Designing a minibinder against a Campylobacter formyltransferase domain-containing protein

The target is a formyltransferase domain-containing protein from Campylobacter, possibly a single domain of it: MNEVKEIFVSIGRDDINESMGSLLSCGVIDSMDIMALVSAIENRYKKSLDAQFITRDSFESFEAIKDMIDRAFGS

The starting binder: SREARIKQLVKLVAYAIVFIESQGSMTDALPPSLSPAVKVAKIKENVATADQEYDTTAEVVKDNPKLSGKLEKAYKAARKYLDKKIKETGNQ

This is the structural model for those sequences.
Amino acid sequence: MNEVKEIFVSIGRDDINESMGSLLSCGVIDSMDIMALVSAIENRYKKSLDAQFITRDSFESFEAIKDMIDRAFGS
Amino acid sequence: SREARIKQLVKLVAYAIVFIESQGSMTDALPPSLSPAVKVAKIKENVATADQEYDTTAEVVKDNPKLSGKLEKAYKAARKYLDKKIKETGNQ
Repeated sequence: MNEVKEIFVSIGRDDINESMGSLLSCGVIDSMDIMALVSAIENRYKKSLDAQFITRDSFESFEAIKDMIDRAFGS
Repeated sequence: SREARIKQLVKLVAYAIVFIESQGSMTDALPPSLSPAVKVAKIKENVATADQEYDTTAEVVKDNPKLSGKLEKAYKAARKYLDKKIKETGNQ
């Protein structure tokens, strides 16, 4: 999970950690954060994240984000 | 290019749909200790947020019927859910 933390830090959200859940559902992150996360993920992996993976469930936790990255990029 | 612009609009709509849907999900996380009146007020804030996101995004994609339709479908579903939650919560 360190790579997801690094991604959050890279977008200026070092206040978010792996113990947190329901990130979208509780309003911890918003649409600007999602856009920044997607951009940071694309830059880190040098791949475009297809829109089909941009779903509510993908952004609710560190595990959900990691699972989305694995499904999208096969890493 | 035209293709690159379309891909960006598809992502923009995906971001908007995620955000609009989260407004409904946030109402399920309200603390049970809150009074019904306070809960209704918070749910109405979520409605206003969803309405604003829809209006902003709909204007950007107004000339693309496929994307506008997709966004509107998601918005209508979210508003129906939020309106239902207001009624249920107000009857407690």

Every structure and outcome here is computed by a model, not measured in an assay.

1. What happens if the binder's first helix takes A14→L/F19→K? The pair is predicted to weaken binding. In the starting design, our first parent, A14 rests against target I54, and F19 against target D30 and S31. The model cannot place the variant reliably, so crowding by the larger leucine is only a guess, and neither edit can be blamed alone.

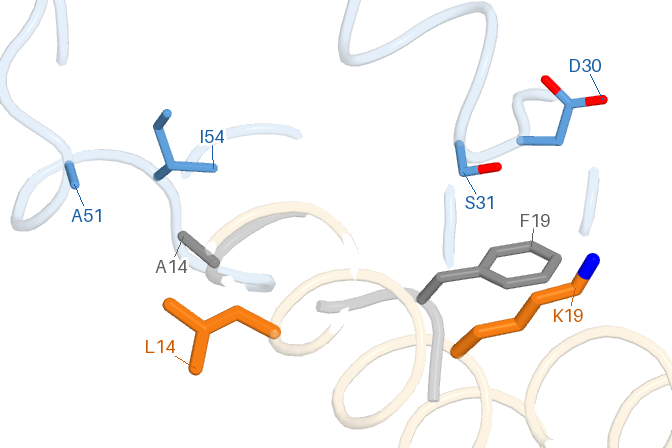
A14→L/F19→K laid onto the parent's pose near target D30, S31, A51 and I54, with old side chains gray, new ones orange and target residues blue. These views use one predicted model apiece and draw its polar contacts as dashes; the text follows the consensus of the predictions, so the two can differ.

2. How does Y15→V/V18→W fare, shrinking one side chain and enlarging another? Predicted affinity decreases. The parent's Y15 covers a hydrophobic patch of target I34, M35, V38 and I54, while its V18 meets target I54, T55 and R56. Valine may reach too little of the patch, or tryptophan may not fit, but the variant's position is too uncertain to tell.

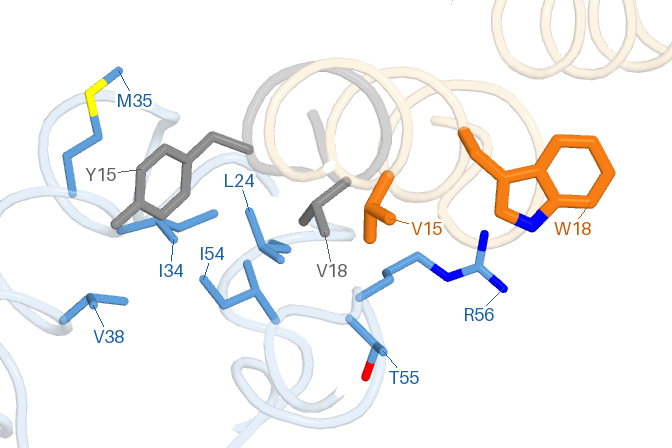
Y15→V/V18→W laid onto the parent's pose, with target I34, M35, V38, I54, T55 and R56.

3. Does K11→R/M26→I matter, given that it preserves charge? Yes, it is computed to be unfavorable. Binder K11 forms a salt bridge with target E42, hydrogen-bonds to the backbone of target L49 and lies against target I54. Binder M26 touches target S25 and G27. Both edits alter side-chain shape, but there is no dependable model of the complex to show which matters.

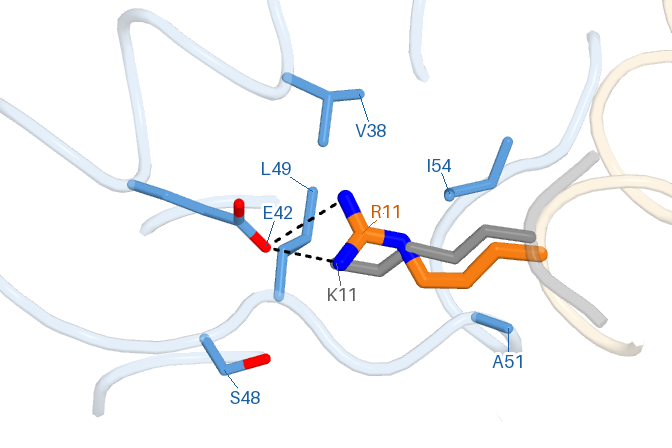
K11→R among target V38, E42, S48, L49, A51 and I54.

4. What about S25→A on its own? By the model, this variant is less likely to bind, so the start remains the parent. Binder S25 touches the target's own S25 and hydrogen-bonds to target R56. Alanine lacks the hydroxyl for that bond, which may matter in this background, although the variant cannot be positioned with confidence.

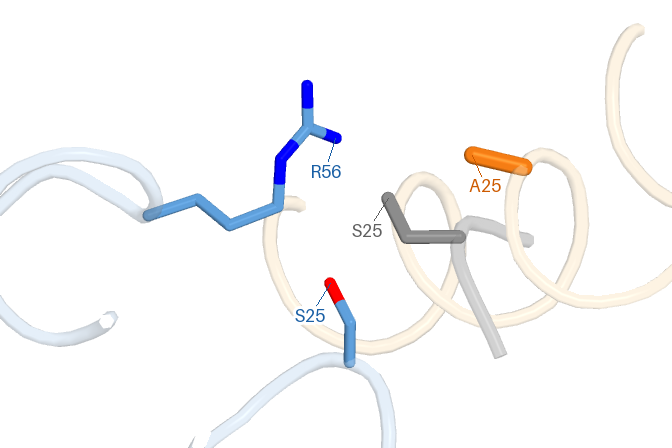
Binder S25→A laid onto the parent's pose, beside target S25 and R56.

5. Where does V10→E/S22→N take us? Predicted affinity increases greatly, and both edits enter the new parent. Binder V10 only grazes target A51, whereas E10 sits near the like charge of target D50. Binder N22 lies against target L24, as the serine does. Binder S25 also loses contact with target S25, and M26 with target G27. These contacts do not explain the gain, and the step does not separate the edits.

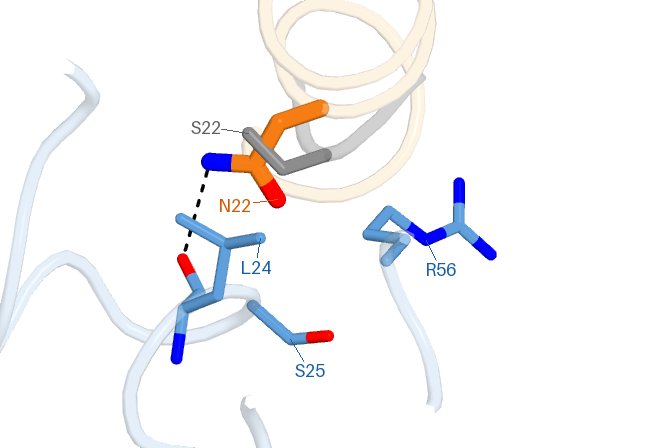
S22→N beside target L24, S25 and R56.

6. What does S25→A do in this parent? Here it is predicted to strengthen binding, and it is kept. The hydrogen bond to target R56 goes, and the alanine nestles against target S25 and R56 instead. Compare step 4: the same edit has opposite outcomes, which suggests that the value of trading a polar bond for close packing depends on the surrounding residues.

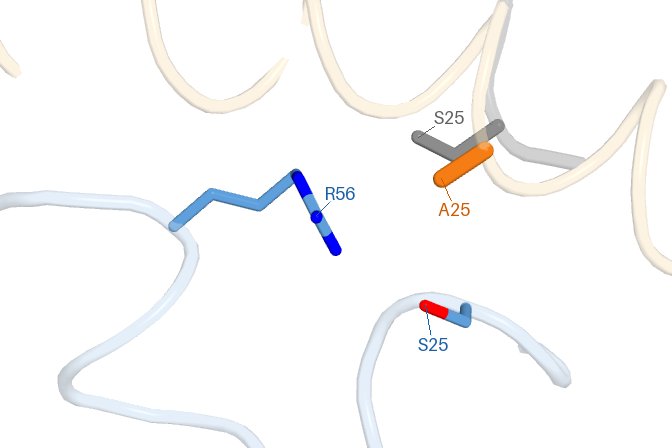
Binder S25→A with target S25 and R56.

7. Suppose we now make A14→R/A25→S: what follows? The modelled interface deteriorates sharply. Binder R14 touches target A51 and I54 and bonds to the I54 backbone, while the restored serine regains its bond to target R56. Binder E21 gains a salt bridge to that arginine and K11 a bond to target S48, though N22 loses its contact with R56. Added polar contacts evidently guarantee nothing, and undoing step 6 probably accounts for part of the loss.

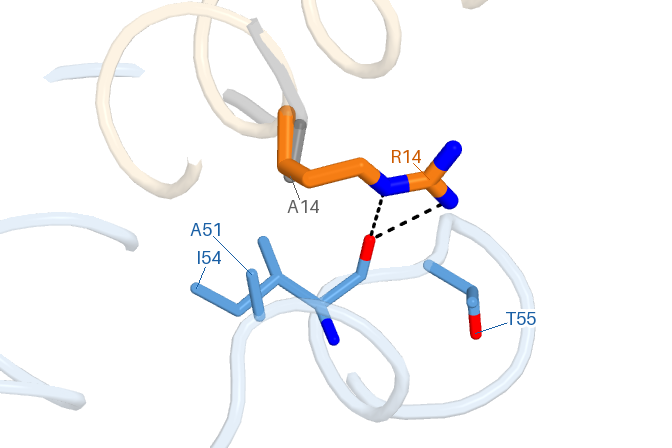
A14→R beside target A51, I54 and T55.

8. What comes of E10→M, which removes the negative charge near target D50? The edit is predicted to weaken binding. Methionine only brushes target A51, and farther along the helix binder A25 loses contact with target S25. This single edit shows that the model prefers glutamate here, though the nearby charge would suggest otherwise and the local contacts offer no clear reason.

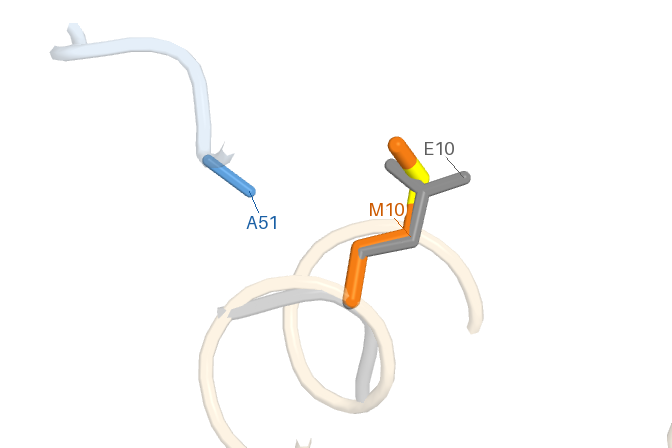
E10→M beside target A51.

9. How does the interface respond to Y15→L/M26→T? Predicted affinity falls steeply. Binder L15 keeps target M35 and I54 but gives up the tyrosine's contacts with I34 and V38. Binder T26 loses the methionine's faint touch on target L24 and S25, and A25 comes away from target R56. Poorer coverage of the hydrophobic patch is a plausible cause, though either edit could contribute.

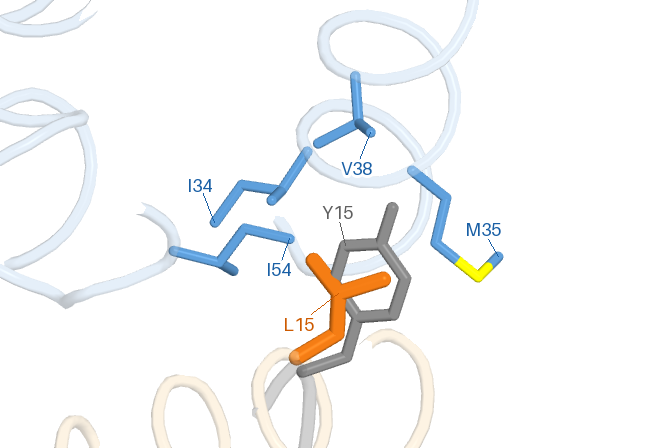
Y15→L facing target I34, M35, V38 and I54.

10. Which way does E10→T/A25→K move the prediction? It is computed to be unfavorable. Binder T10 settles against target A51, and N22 gains a hydrogen bond to target R56. Binder K25 still touches R56, but brings a positive charge close to it and leaves target S25. Repulsion there, the loss of E10, or both may outweigh the new contacts.

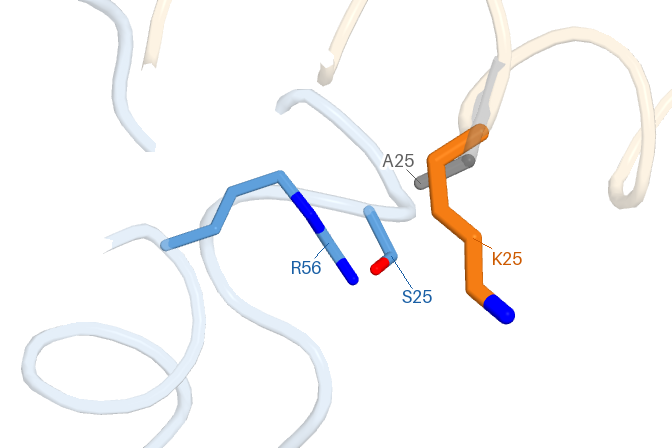
A25→K beside target S25 and R56.

11. What if two polar residues turn hydrophobic, with E10→F/N22→I? The model makes this variant far less likely to bind. Binder F10 hardly reaches target A51. In the current parent, N22 lies against target L24 and R56 and hydrogen-bonds to the L24 backbone. Isoleucine keeps the packing, but its side chain cannot make that bond, which may be part of the cost. Binder A25 also parts from target S25 and R56.

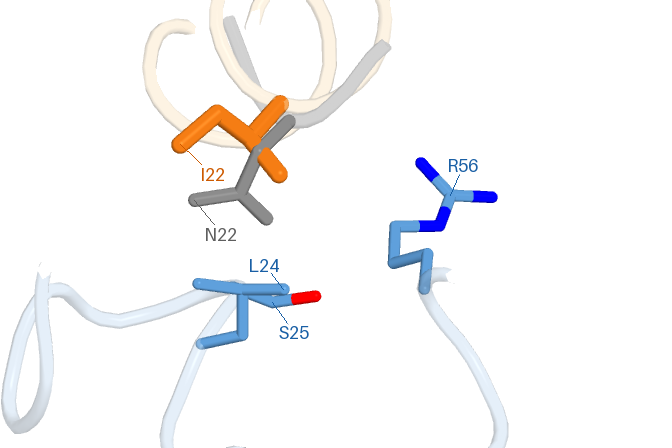
N22→I among target L24, S25 and R56.

12. And what of a different pairing, E10→F/A29→S? Predicted affinity decreases. Binder F10 again only skims target A51, while S29 turns the alanine's slight contact with target S25 into a hydrogen bond to its backbone. In light of step 8, a reasonable inference is that this bond does not repay the loss of E10.

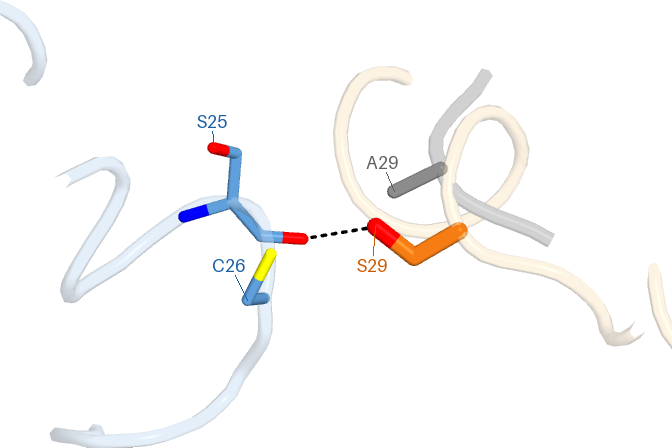
A29→S beside target S25 and C26.

13. What would you expect from A25→F/M26→Q? The modelled interface deteriorates markedly. Binder F25 touches target R56 but not target S25, and Q26 finds no lasting partner. Earlier in the helix, V18 loses target I54 and N22 loses target R56. The spread of these losses suggests that the helix sits differently, perhaps to make room for the ring.

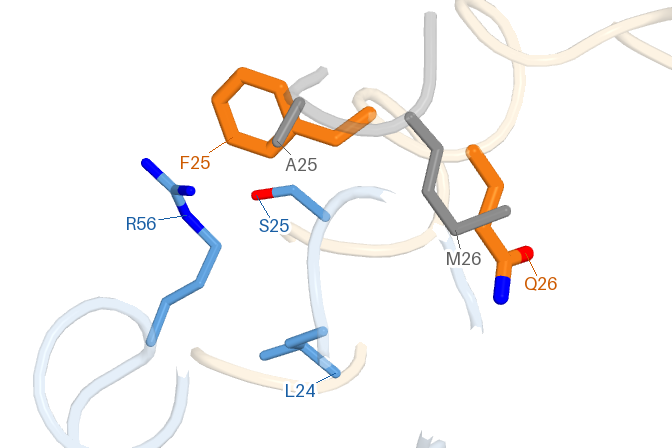
A25→F/M26→Q near target L24, S25 and R56.

14. How does N22→Q/M26→V compare with the parent? Predicted affinity is about the same, and the parent stays. Binder Q22 retains the bond to the backbone of target L24 and adds one to that of target I29, while V26 lightly brushes target residues 24 to 27. Binder V18 gains target L24, but positions 22 and 25 no longer lean on target R56. The longer amide seems tolerated, perhaps because gains and losses balance.

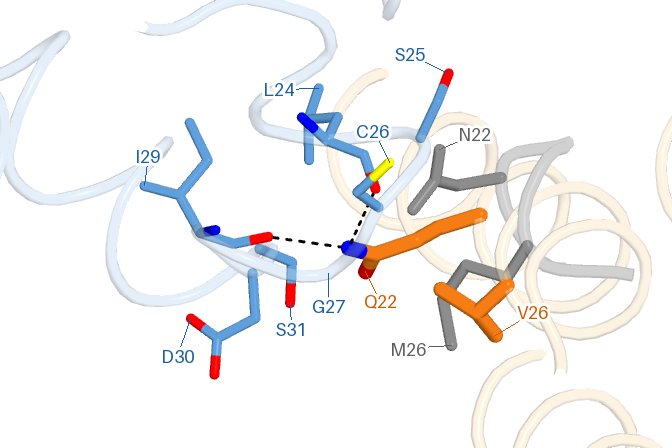
N22→Q/M26→V with target L24, S25, C26, G27 and I29.

15. What is the effect of A4→E/M26→I? It is computed to be strongly unfavorable. Binder position 4 has no consistent target contact with either residue, and I26 keeps only a faint touch on target S25. Both N22 and A25 of the binder stop resting on target R56. The effect may be indirect, since contacts at the edited positions explain little.

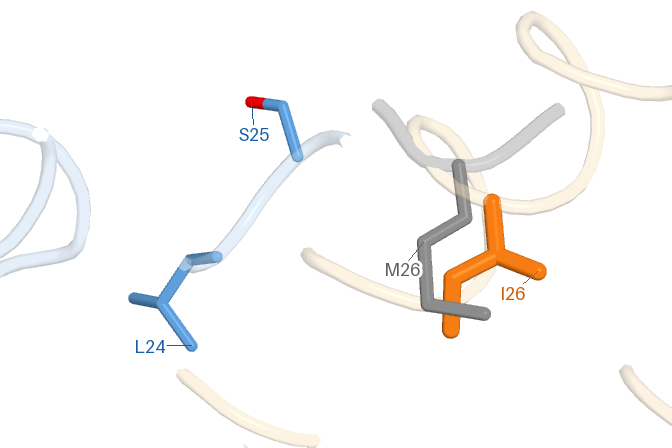
M26→I beside target L24 and S25.

16. What do two aromatic rings bring, in N22→W/A29→Y? They are predicted to weaken binding greatly. Binder W22 still bonds to the backbone of target L24 and reaches target D30, and Y29 lies against target S25 and C26. Yet binder positions 18, 22 and 25 all lose target R56. The backbone bond is thus not sufficient, and the added bulk may disturb packing around the arginine.

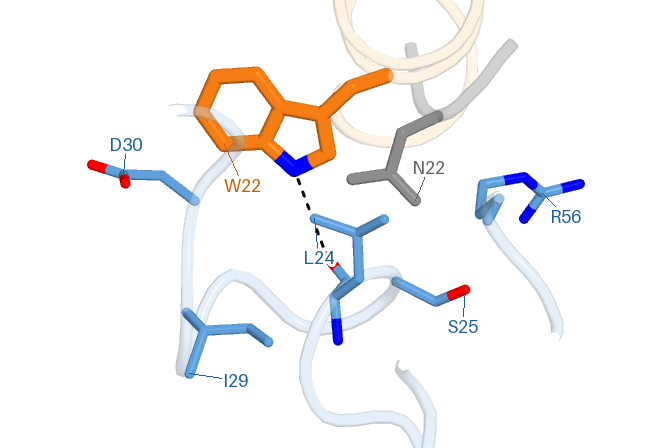
N22→W among target L24, S25, I29, D30 and R56.

17. Does Y15→I/E45→K shift the balance? The modelled interface holds roughly level, so neither edit is kept. Binder I15 gives up target V38 but holds M35, I54 and, unlike the leucine of step 9, I34. Binder F19 gains contact with target D30, and position 45, on the second helix, has no regular target partner before or after. An aromatic ring at 15 appears dispensable.

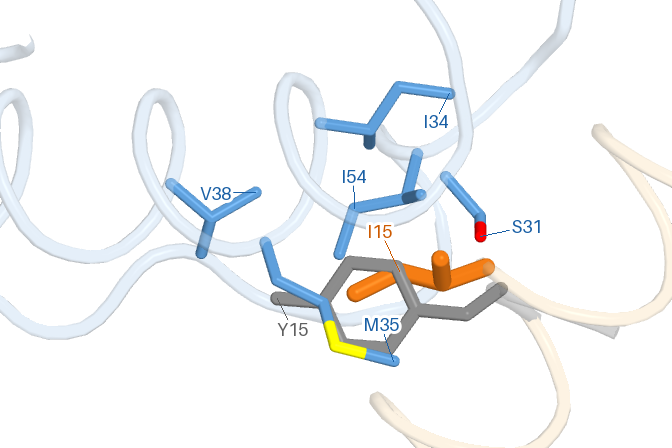
Y15→I facing target S31, I34, M35, V38 and I54.

18. What follows from F19→G/M26→L? The modelled interface improves, and this variant becomes the parent. Binder G19 retains only a trace of the phenylalanine's contact with target S31, and L26 skims target residues 24 to 27. Binder V18 gains target L24 and N22 gains a hydrogen bond to target R56, although A25 loses that arginine. The helix may settle more comfortably, but neither edit can take the credit alone.

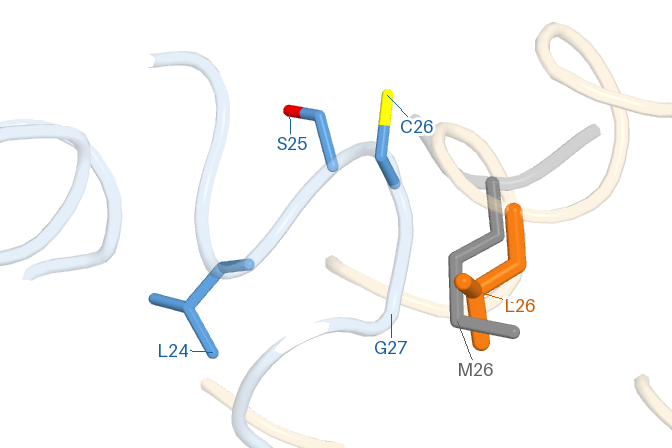
M26→L beside target L24, S25, C26 and G27.

19. How does Y15→I/L26→K play out on this parent? Predicted affinity increases, and both edits are kept. Binder I15 trades target V38 for S31 while holding I34, M35 and I54, and K26 stays at the fringe, near target L24, S25 and G27. Binder V18 exchanges target L24 for I34, and E53, on the second helix, gains a hydrogen bond to target S31. Smaller residues at 15 and 19 may allow that approach, though the lysine's share is unresolved.

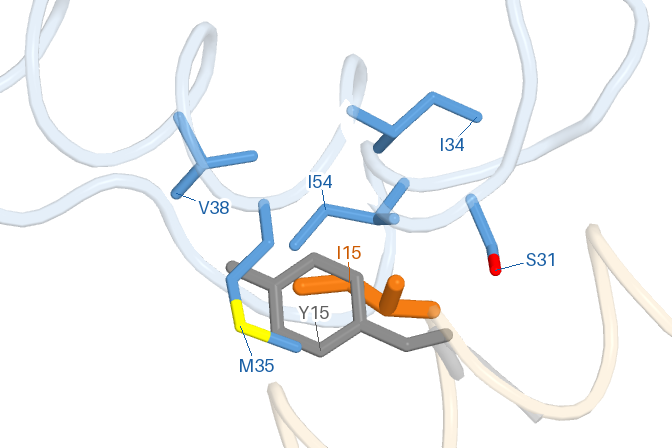
Y15→I with target S31, I34, M35, V38 and I54.

The best design overall comes from step 19 and carries V10→E/Y15→I/F19→G/S22→N/S25→A/M26→K. Its interface is modelled with confidence, and it is predicted to bind far better than the start: SREARIKQLEKLVAIAIVGIENQGAKTDALPPSLSPAVKVAKIKENVATADQEYDTTAEVVKDNPKLSGKLEKAYKAARKYLDKKIKETGNQ

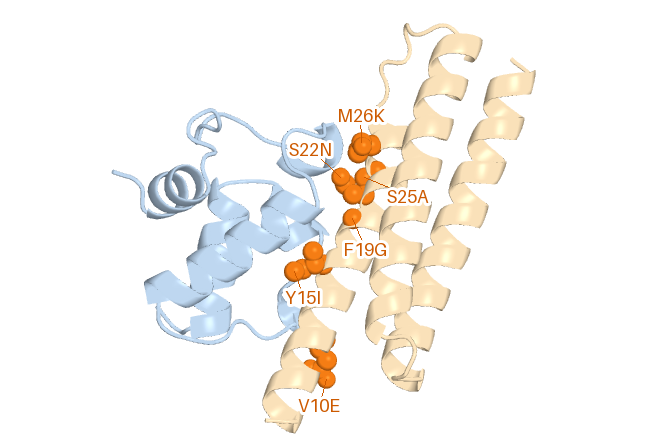
The whole final complex, with the target pale blue, the binder pale orange and side chains that differ from the start as orange spheres.

So what does this target want from a binder? The predictions favor one helix laid across the target's hydrophobic I34, M35 and I54 and extending to its L24, S25 and R56. In the best design, binder K11 supplies a positive charge for target E42, and compact nonpolar residues, A14, I15 and V18, cover the hydrophobic patch. Tyrosine also serves at 15. Binder position 22 suits an amide that can bond to the backbone of target L24, and with E10 and N22 present, alanine is favored at 25. From the second helix, E53 adds a hydrogen bond to target S31.

At the binder's margins, the predictions favor E10 for reasons the contacts leave open, and they accept G19 together with leucine or lysine at 26. They disfavor variants with large side chains at 14, 18 or 25, valine or leucine at 15, or isoleucine or tryptophan at 22, though all of these come from paired edits. Above all, they argue for care around target R56: every large predicted loss includes lost packing against it, even though some such losses are tolerated.